# Tuning a minibinder against an Aeromonas helix-turn-helix regulator

The surface this binder covers is a largely nonpolar stretch near the C-terminus of a helix-turn-helix transcriptional regulator from Aeromonas. Helices rich in alanine and leucine, dotted with aromatic side chains, form most of it. An 82-residue minibinder lies against them with its first two helices and the connecting loop.

Target, possibly one domain of the full protein: MIRAYIDDDDRAYVLAVKQNLAGVLARRGLSLDDVSDATGIPEPSLRRWLSPRTQTFMPLHAARRICQAIGIEIADMLMPVSQRGDDPILQAFLALPPALAELAVRYAYDAAEACGTPVRAPPEL

Starting binder: NSLEELLENFMPIILFVIELLASLGILSEDAAKKVKKYVKEEEDKIIEDFVKKVSELYRAKGEEEKAKEIEKIYEEYLKRKR

Predicted complex (target, then binder):
Amino acid sequence: MIRAYIDDDDRAYVLAVKQNLAGVLARRGLSLDDVSDATGIPEPSLRRWLSPRTQTFMPLHAARRICQAIGIEIADMLMPVSQRGDDPILQAFLALPPALAELAVRYAYDAAEACGTPVRAPPEL
Amino acid sequence: NSLEELLENFMPIILFVIELLASLGILSEDAAKKVKKYVKEEEDKIIEDFVKKVSELYRAKGEEEKAKEIEKIYEEYLKRKR
């Protein structure tokens, strides 16, 4: 009965929304701890709600509080990731002169080295 | 776009690159989290070094006015952080 209520398209949509929020947090450099601190929502609850292994999404009031805390509209969270190809930071990165883009990448690699987290070589074909 | 936009966007761009490295499997998810935290903690040093390098690039190209402009924008940035 209840299983007929939720189909594979519903599951795919919920997963896409979770991935969209995770992508927004990543692009803004926000951890779940940062979100927890800003919203008062416990970090374990945030981790559970964003898990790709569950079929449920967070309560609407929690989603609204997160959106308010990080400065996005709730509609932006609910749009599929495929509709966000014009992210302003992605566009700013792509518009950089090559020397500055290389510098940004170098800062990321230098930071990884400073943290003691070795980078893996990218897979080659 | 202005040099002001370049300065304002550079930290977000670095954080985006770190996430890109994670999505490509170059960094683990846990490693990317640590690296982003480090970059946010070292923001002042990174911005200072970036301004120096951009200023040097412009001076090497004979563009003294642009080098002075980015340095002026950085001085205004520092005043706002105080």

Every structure and outcome here comes from computation, and no affinity has been measured. Each round mutates the template, meaning the best binder so far, and is judged against it.

## Round 1: L6F + I46L

The predicted effect of L6F + I46L on binding is strongly unfavorable. In the template, binder Leu6 rests on target Leu100, and binder Ile46 on target Tyr107. The variant has no reliable docked structure, so neither mutation can be singled out.

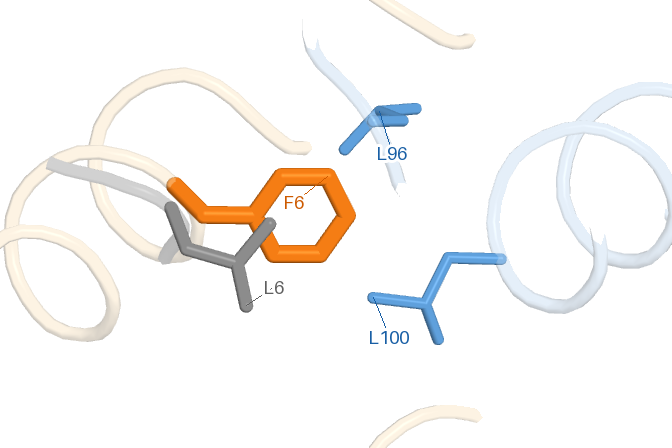
L6F beside target Leu96 and Leu100, with the old side chain gray, the new one orange and target residues blue. In every panel, a dashed line is a polar contact in that particular model; the text goes by what most predictions agree on, which may be fewer bonds.

## Round 2: I13V + I14V

With I13V + I14V, modelled binding falls below the template's. Each mutation removes one carbon from the binder's first helix. Val13 keeps target Ala92 and Phe93 but no longer reaches Leu96, while Val14 still meets target Ala104 and Tyr107. Thinner hydrophobic packing is the likely cost.

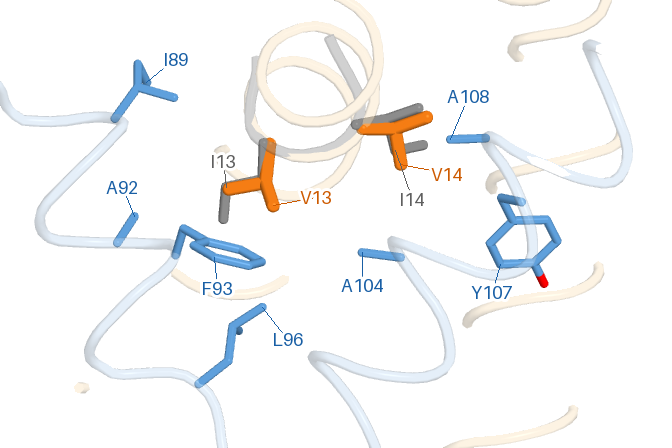
I13V and I14V among target Ala92, Phe93, Leu96, Ala104 and Tyr107.

## Round 3: I14Y

Once I14Y is made, the binder is expected to grip the target far more loosely. Binder Ile14 sits against target Ala104 and Tyr107, where a rigid phenol ring may not fit. That remains a guess, since the variant finds no convincing placement.

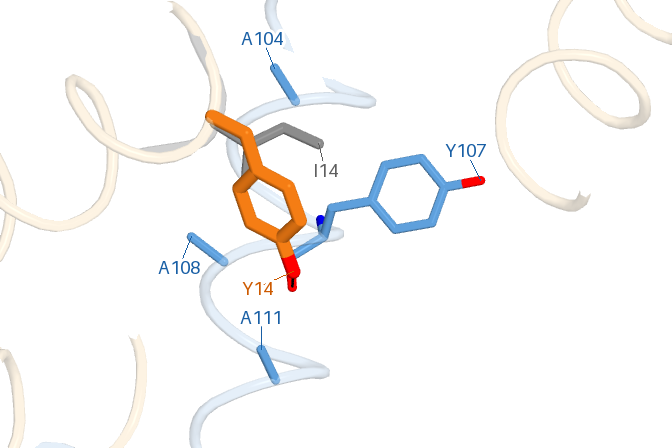
I14Y near target Ala104, Tyr107, Ala108 and Ala111.

## Round 4: L6I + L20M

Think of L6I + L20M as a predicted upgrade. Binder Ile6 keeps target Leu100 and adds Leu96. Binder Leu20 has no consistent partner, but the longer, flexible Met20 reaches target Phe93. Either addition could account for the gain, and both enter the template.

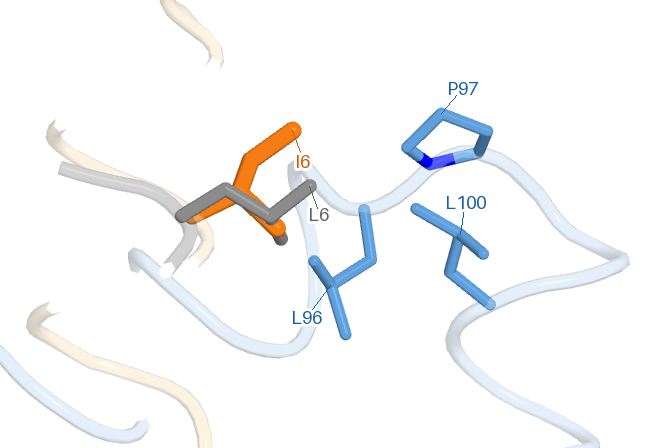
L6I with target Leu96, Pro97 and Leu100.

## Round 5: D49F

D49F makes computed binding much weaker. Binder Asp49 hydrogen-bonds to target Tyr107. Phe49 touches that tyrosine and Leu103 but cannot form the bond. Binder Asn9 also loses target Ala92, and binder Phe10 loses target Leu103 and Ala104, suggesting that the polar link helps seat the wider interface.

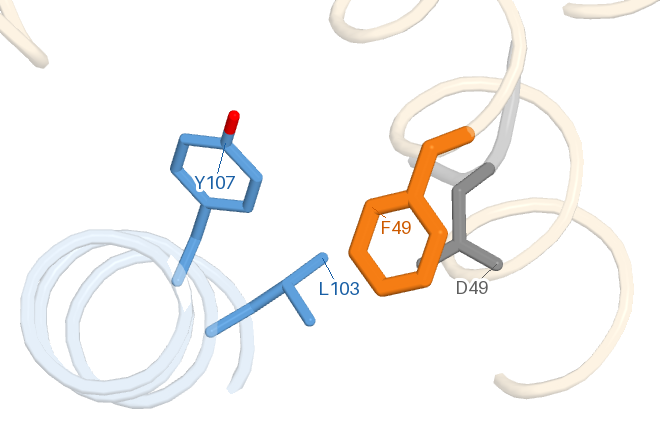
D49F by target Leu103 and Tyr107, with the old binder overlaid on the new pose.

## Round 6: V35L

Predicted binding after V35L is sharply reduced. Valine 35, in the binder's second helix, nestles against target Ala111, Ala112 and Cys115. Such small side chains let helices approach closely, so leucine's extra carbon may crowd them. No dependable complex emerges to confirm this.

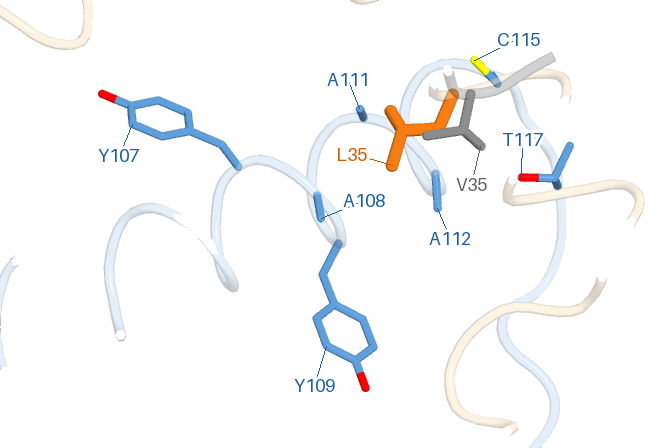
V35L near target Ala111, Ala112 and Cys115, with the variant overlaid on the earlier design's pose.

## Round 7: I6F

For I6F, the predicted effect is strongly unfavorable. Binder Ile6 bridges target Leu96 and Leu100, whereas Phe6 touches only Leu96. Binder Asn9 and Phe10 lose contacts too, as though the ring displaces this end of the helix. Phenylalanine here may also have been enough to spoil round 1.

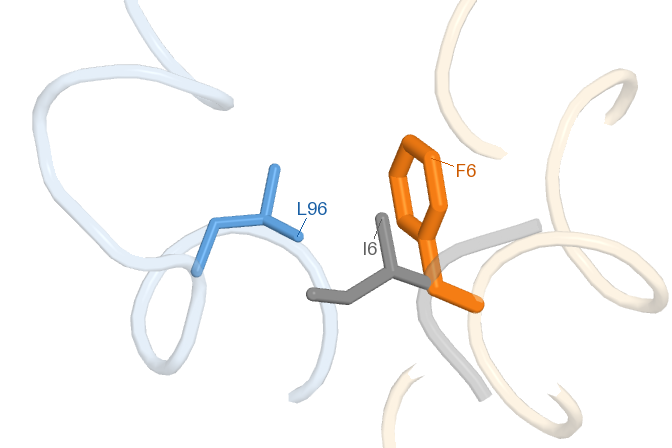
I6F next to target Leu96, with the old binder overlaid on the new pose.

## Round 8: F16E + L21F

Modelled binding deteriorates with F16E + L21F. Binder Phe16 covers target Ile89 and Leu90. Glu16 gives that up and places a negative charge near target Asp87, a plausible penalty. Binder Phe21 keeps target Tyr109 and adds Ala108, but its own effect cannot be separated.

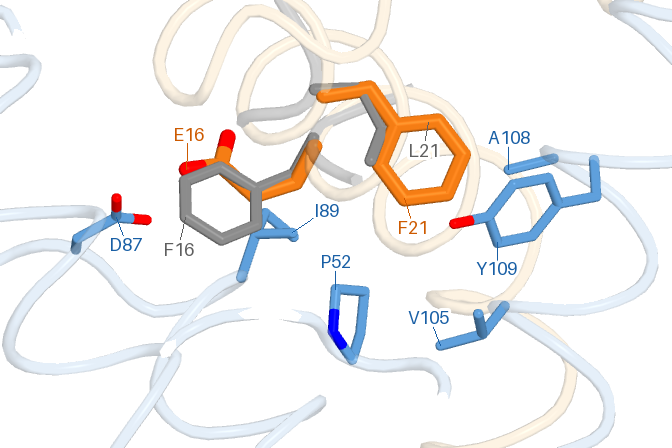
F16E and L21F with target Asp87, Ile89, Ala108 and Tyr109, the old binder overlaid on the new pose.

## Round 9: F16L

With F16L in place, the binder is expected to hold the target more tightly. Binder Leu16 retains target Ile89 and Leu90 and adds Arg27, while binder Met20 gains target Gln19, Ala22 and Ala26. A smaller, still hydrophobic side chain seems to let the helix settle against this second patch. F16L joins the template.

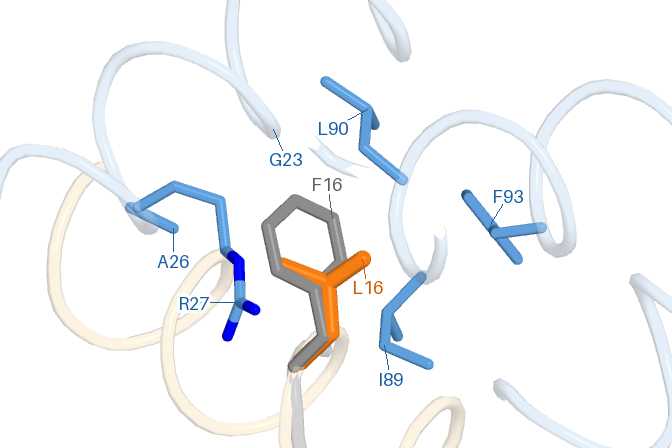
F16L among target Arg27, Ile89, Leu90 and Phe93, with the old binder overlaid on the new pose.

## Round 10: M20W + Y38M

M20W + Y38M amounts to a predicted downgrade. Binder Trp20 keeps target Gln19 and Phe93 but trades Ala22, Gly23 and Ala26 for Leu15, Lys18, Pro52 and a hydrogen bond to Leu50's backbone. Binder Ser23 loses its bonds to the backbone of target Leu30 and Leu32. Binder Met38 keeps the tyrosine's partners, target Ala111, Ala114 and Cys115, so the bulky indole is the likelier, though unproven, cause.

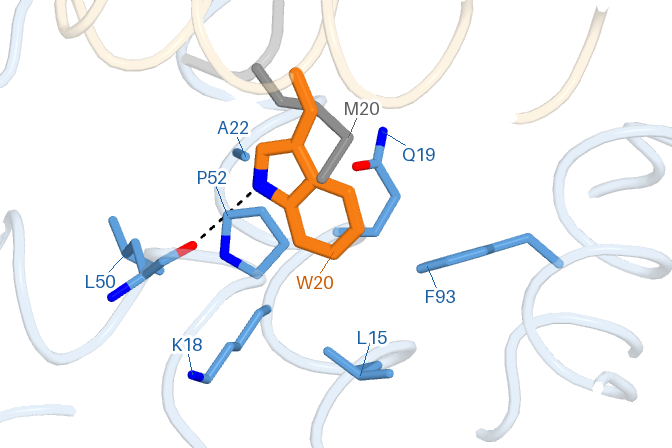
M20W amid target Leu15, Lys18, Gln19, Leu50, Pro52 and Phe93.

## Round 11: I13R

I13R makes predicted binding far weaker. Binder Ile13 occupies a greasy site formed by target Ala92, Phe93 and Leu96. Burying a long, charged side chain there would presumably be costly, and the variant yields no trustworthy bound structure.

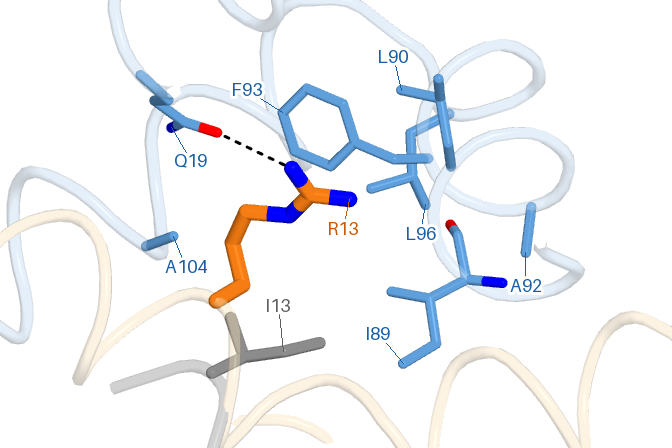
I13R near target Ala92, Phe93 and Leu96.

## Round 12: L21M

Computed binding after L21M is improved. Binder Met21 leans on target Tyr109, just as leucine does. The additions lie elsewhere, with binder Asn9 meeting target Ile89 and binder Ile14 meeting target Ala108. Perhaps the unbranched chain lets the helix seat better. L21M is carried forward.

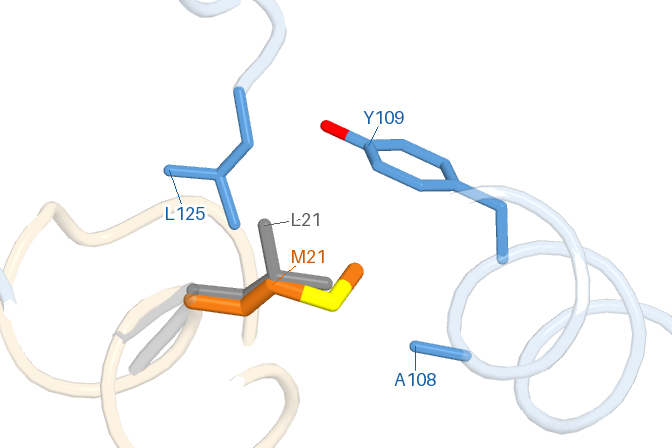
L21M with target Ala108, Tyr109 and Leu125.

## Round 13: I6V + L27F

The predicted effect of I6V + L27F is unfavorable. The shorter binder Val6 keeps target Leu96 but drops Leu100. In the binder's loop, Leu27 only grazes the target, while Phe27 presses on target Ala112 and Thr117. Binder Ile14 and Val17 both lose target Ala108. Either mutation could contribute.

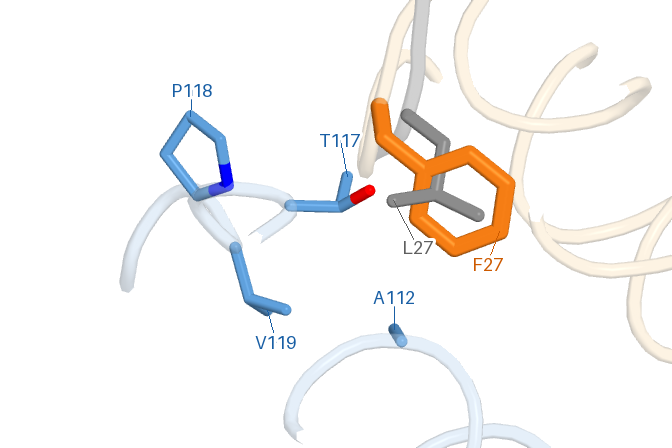
L27F beside target Ala112, Thr117, Pro118 and Val119.

## Round 14: A31V

Under A31V, modelled binding declines. Alanine and valine at this binder position both touch target Thr117, so the local contact explains little. Farther off, binder Leu16 loses target Arg27, and binder Glu19 loses its salt bridge to the same arginine. The added bulk may shift the binder.

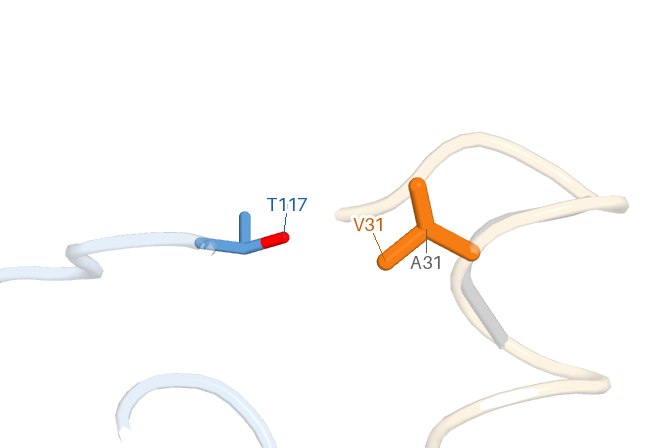
A31V at target Thr117, with the old binder overlaid on the new pose.

## Round 15: I14F + K53F

Given I14F + K53F, the binder is expected to grip more loosely. Binder Phe14 keeps target Tyr107 and Ala108 but loses Ala104. Binder Phe53 meets target Leu103, as the lysine does, while binder Phe10 loses target Leu103 and Ala104. Crowding at position 14 would echo round 3, though K53F may share the blame.

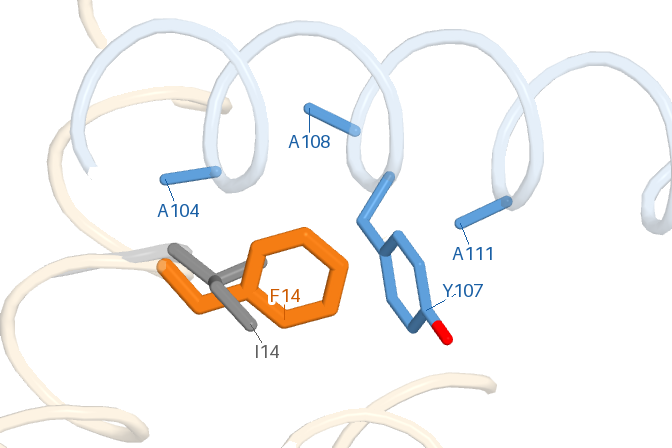
I14F among target Ala104, Tyr107, Ala108 and Ala111.

## Round 16: E19R + L24V

Consider E19R + L24V a major downgrade in predicted binding. Binder Glu19 pairs with target Arg27, but Arg19 carries the wrong charge for that and finds no lasting partner. Binder Val24 gives up leucine's contacts with target Ala22, Leu32 and Leu125. Both losses plausibly matter.

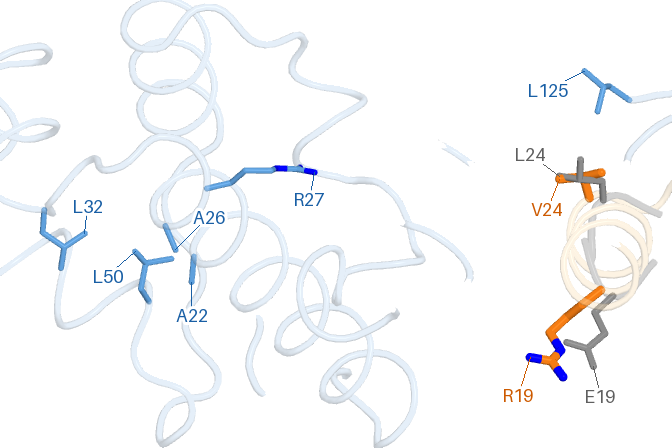
E19R and L24V near target Ala22, Arg27, Leu32 and Leu125.

## Round 17: I13L + I26E

I13L + I26E makes computed binding much weaker. Binder Leu13 keeps target Ala92 and Phe93 but swaps Leu96 for Ile89. Binder Glu26 preserves the contact with target Tyr109 and the backbone bond to Arg120, adding hydrogen bonds to target Ser51 and Tyr109. These apparently cannot offset losses along the binder's first helix, where Ile6, Leu16 and Val17 part from target Leu100, Arg27 and Phe93, respectively. Neither mutation is tested alone.

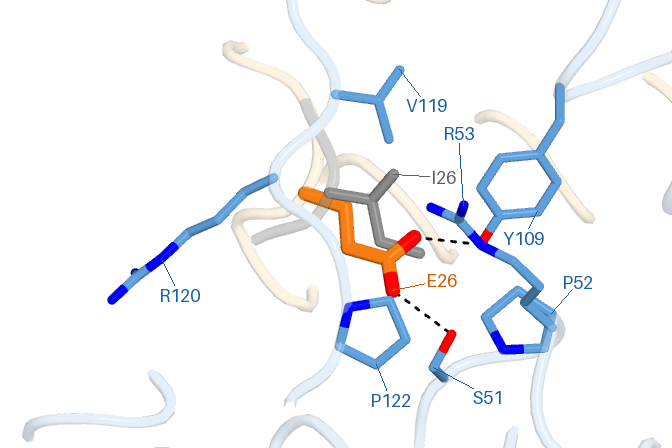
I26E with target Ser51, Tyr109, Val119 and Arg120.

## Round 18: L27F

Predicted binding after L27F alone is greatly reduced. The ring again turns a glancing touch into packing on target Ala112 and Thr117, but binder Ile14 loses target Ala108 and binder Val35 loses target Cys115. It may act as a wedge, which could also explain round 13 without implicating I6V.

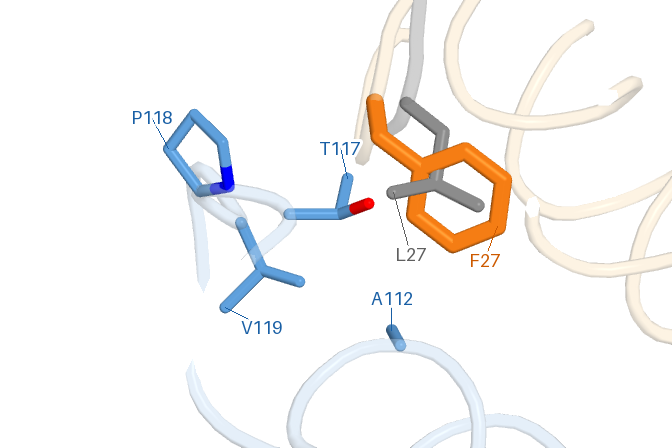
L27F against target Ala112, Thr117, Pro118 and Val119.

## Round 19: F50R

The modelled effect of F50R is strongly unfavorable. Binder Phe50 lies on target Leu103 and Tyr107, and its backbone hydrogen-bonds to the tyrosine. Arg50 touches target Leu100 and Leu103 but leaves Tyr107, and binder Asp49's bond to that residue disappears too. The ring probably holds this arrangement together.

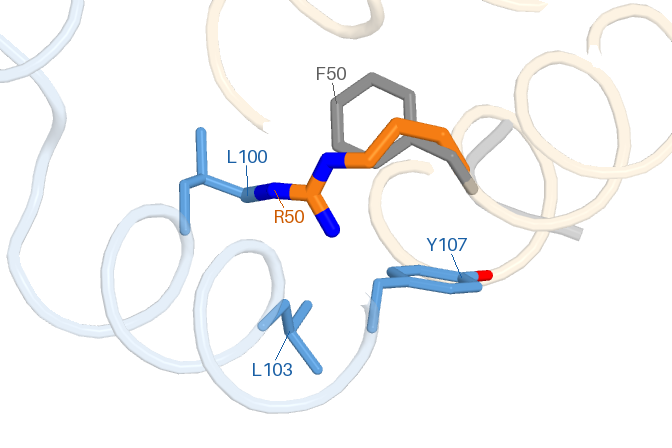
F50R near target Leu100, Leu103 and Tyr107.

## The resulting design

The best design comes from round 12 and carries L6I + F16L + L20M + L21M, all in the first helix. Its interface is confidently modelled, and its predicted binding is far better than the starting binder's.

Final binder: NSLEEILENFMPIILLVIEMMASLGILSEDAAKKVKKYVKEEEDKIIEDFVKKVSELYRAKGEEEKAKEIEKIYEEYLKRKR

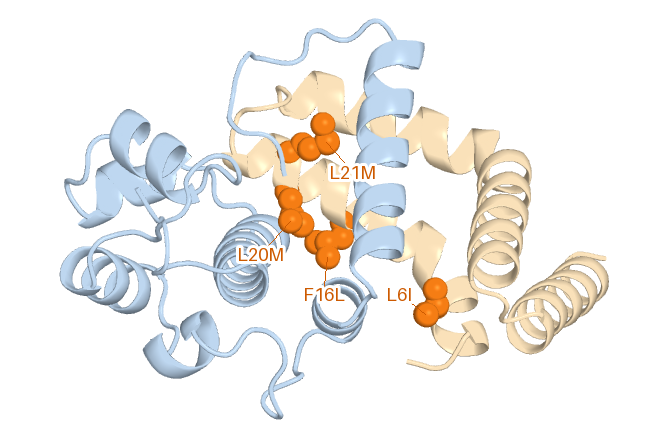
The final complex, with the target pale blue, the binder pale orange and side chains changed from the start as orange spheres.

## What this target wants

The predictions favor medium-sized hydrophobic side chains along the binder's first helix. Ile6 and Ile13 cover target Leu96 and its neighbors, Ile14 and Val17 meet target Ala108, and Leu16 covers target Ile89 and Leu90. Flexible methionines suit positions 20 and 21, against target Phe93 and Tyr109, although Met20 arrives together with Ile6.

They also favor keeping the binder's Phe10, Asp49 and Phe50 around target Tyr107, combining aromatic packing with hydrogen bonds. On the flank, the preferred designs pair binder Glu19 with target Arg27 and retain binder Ser23 and Leu24 near target Leu32.

Excess bulk is the recurring liability in these models. They favor staying small at binder positions 31 and 35 and avoiding rings at 6, 14 and 27. They disfavor charge at 13 and 50, and probably an acid at 16, near target Asp87. A new contact seldom pays when it unseats those already there.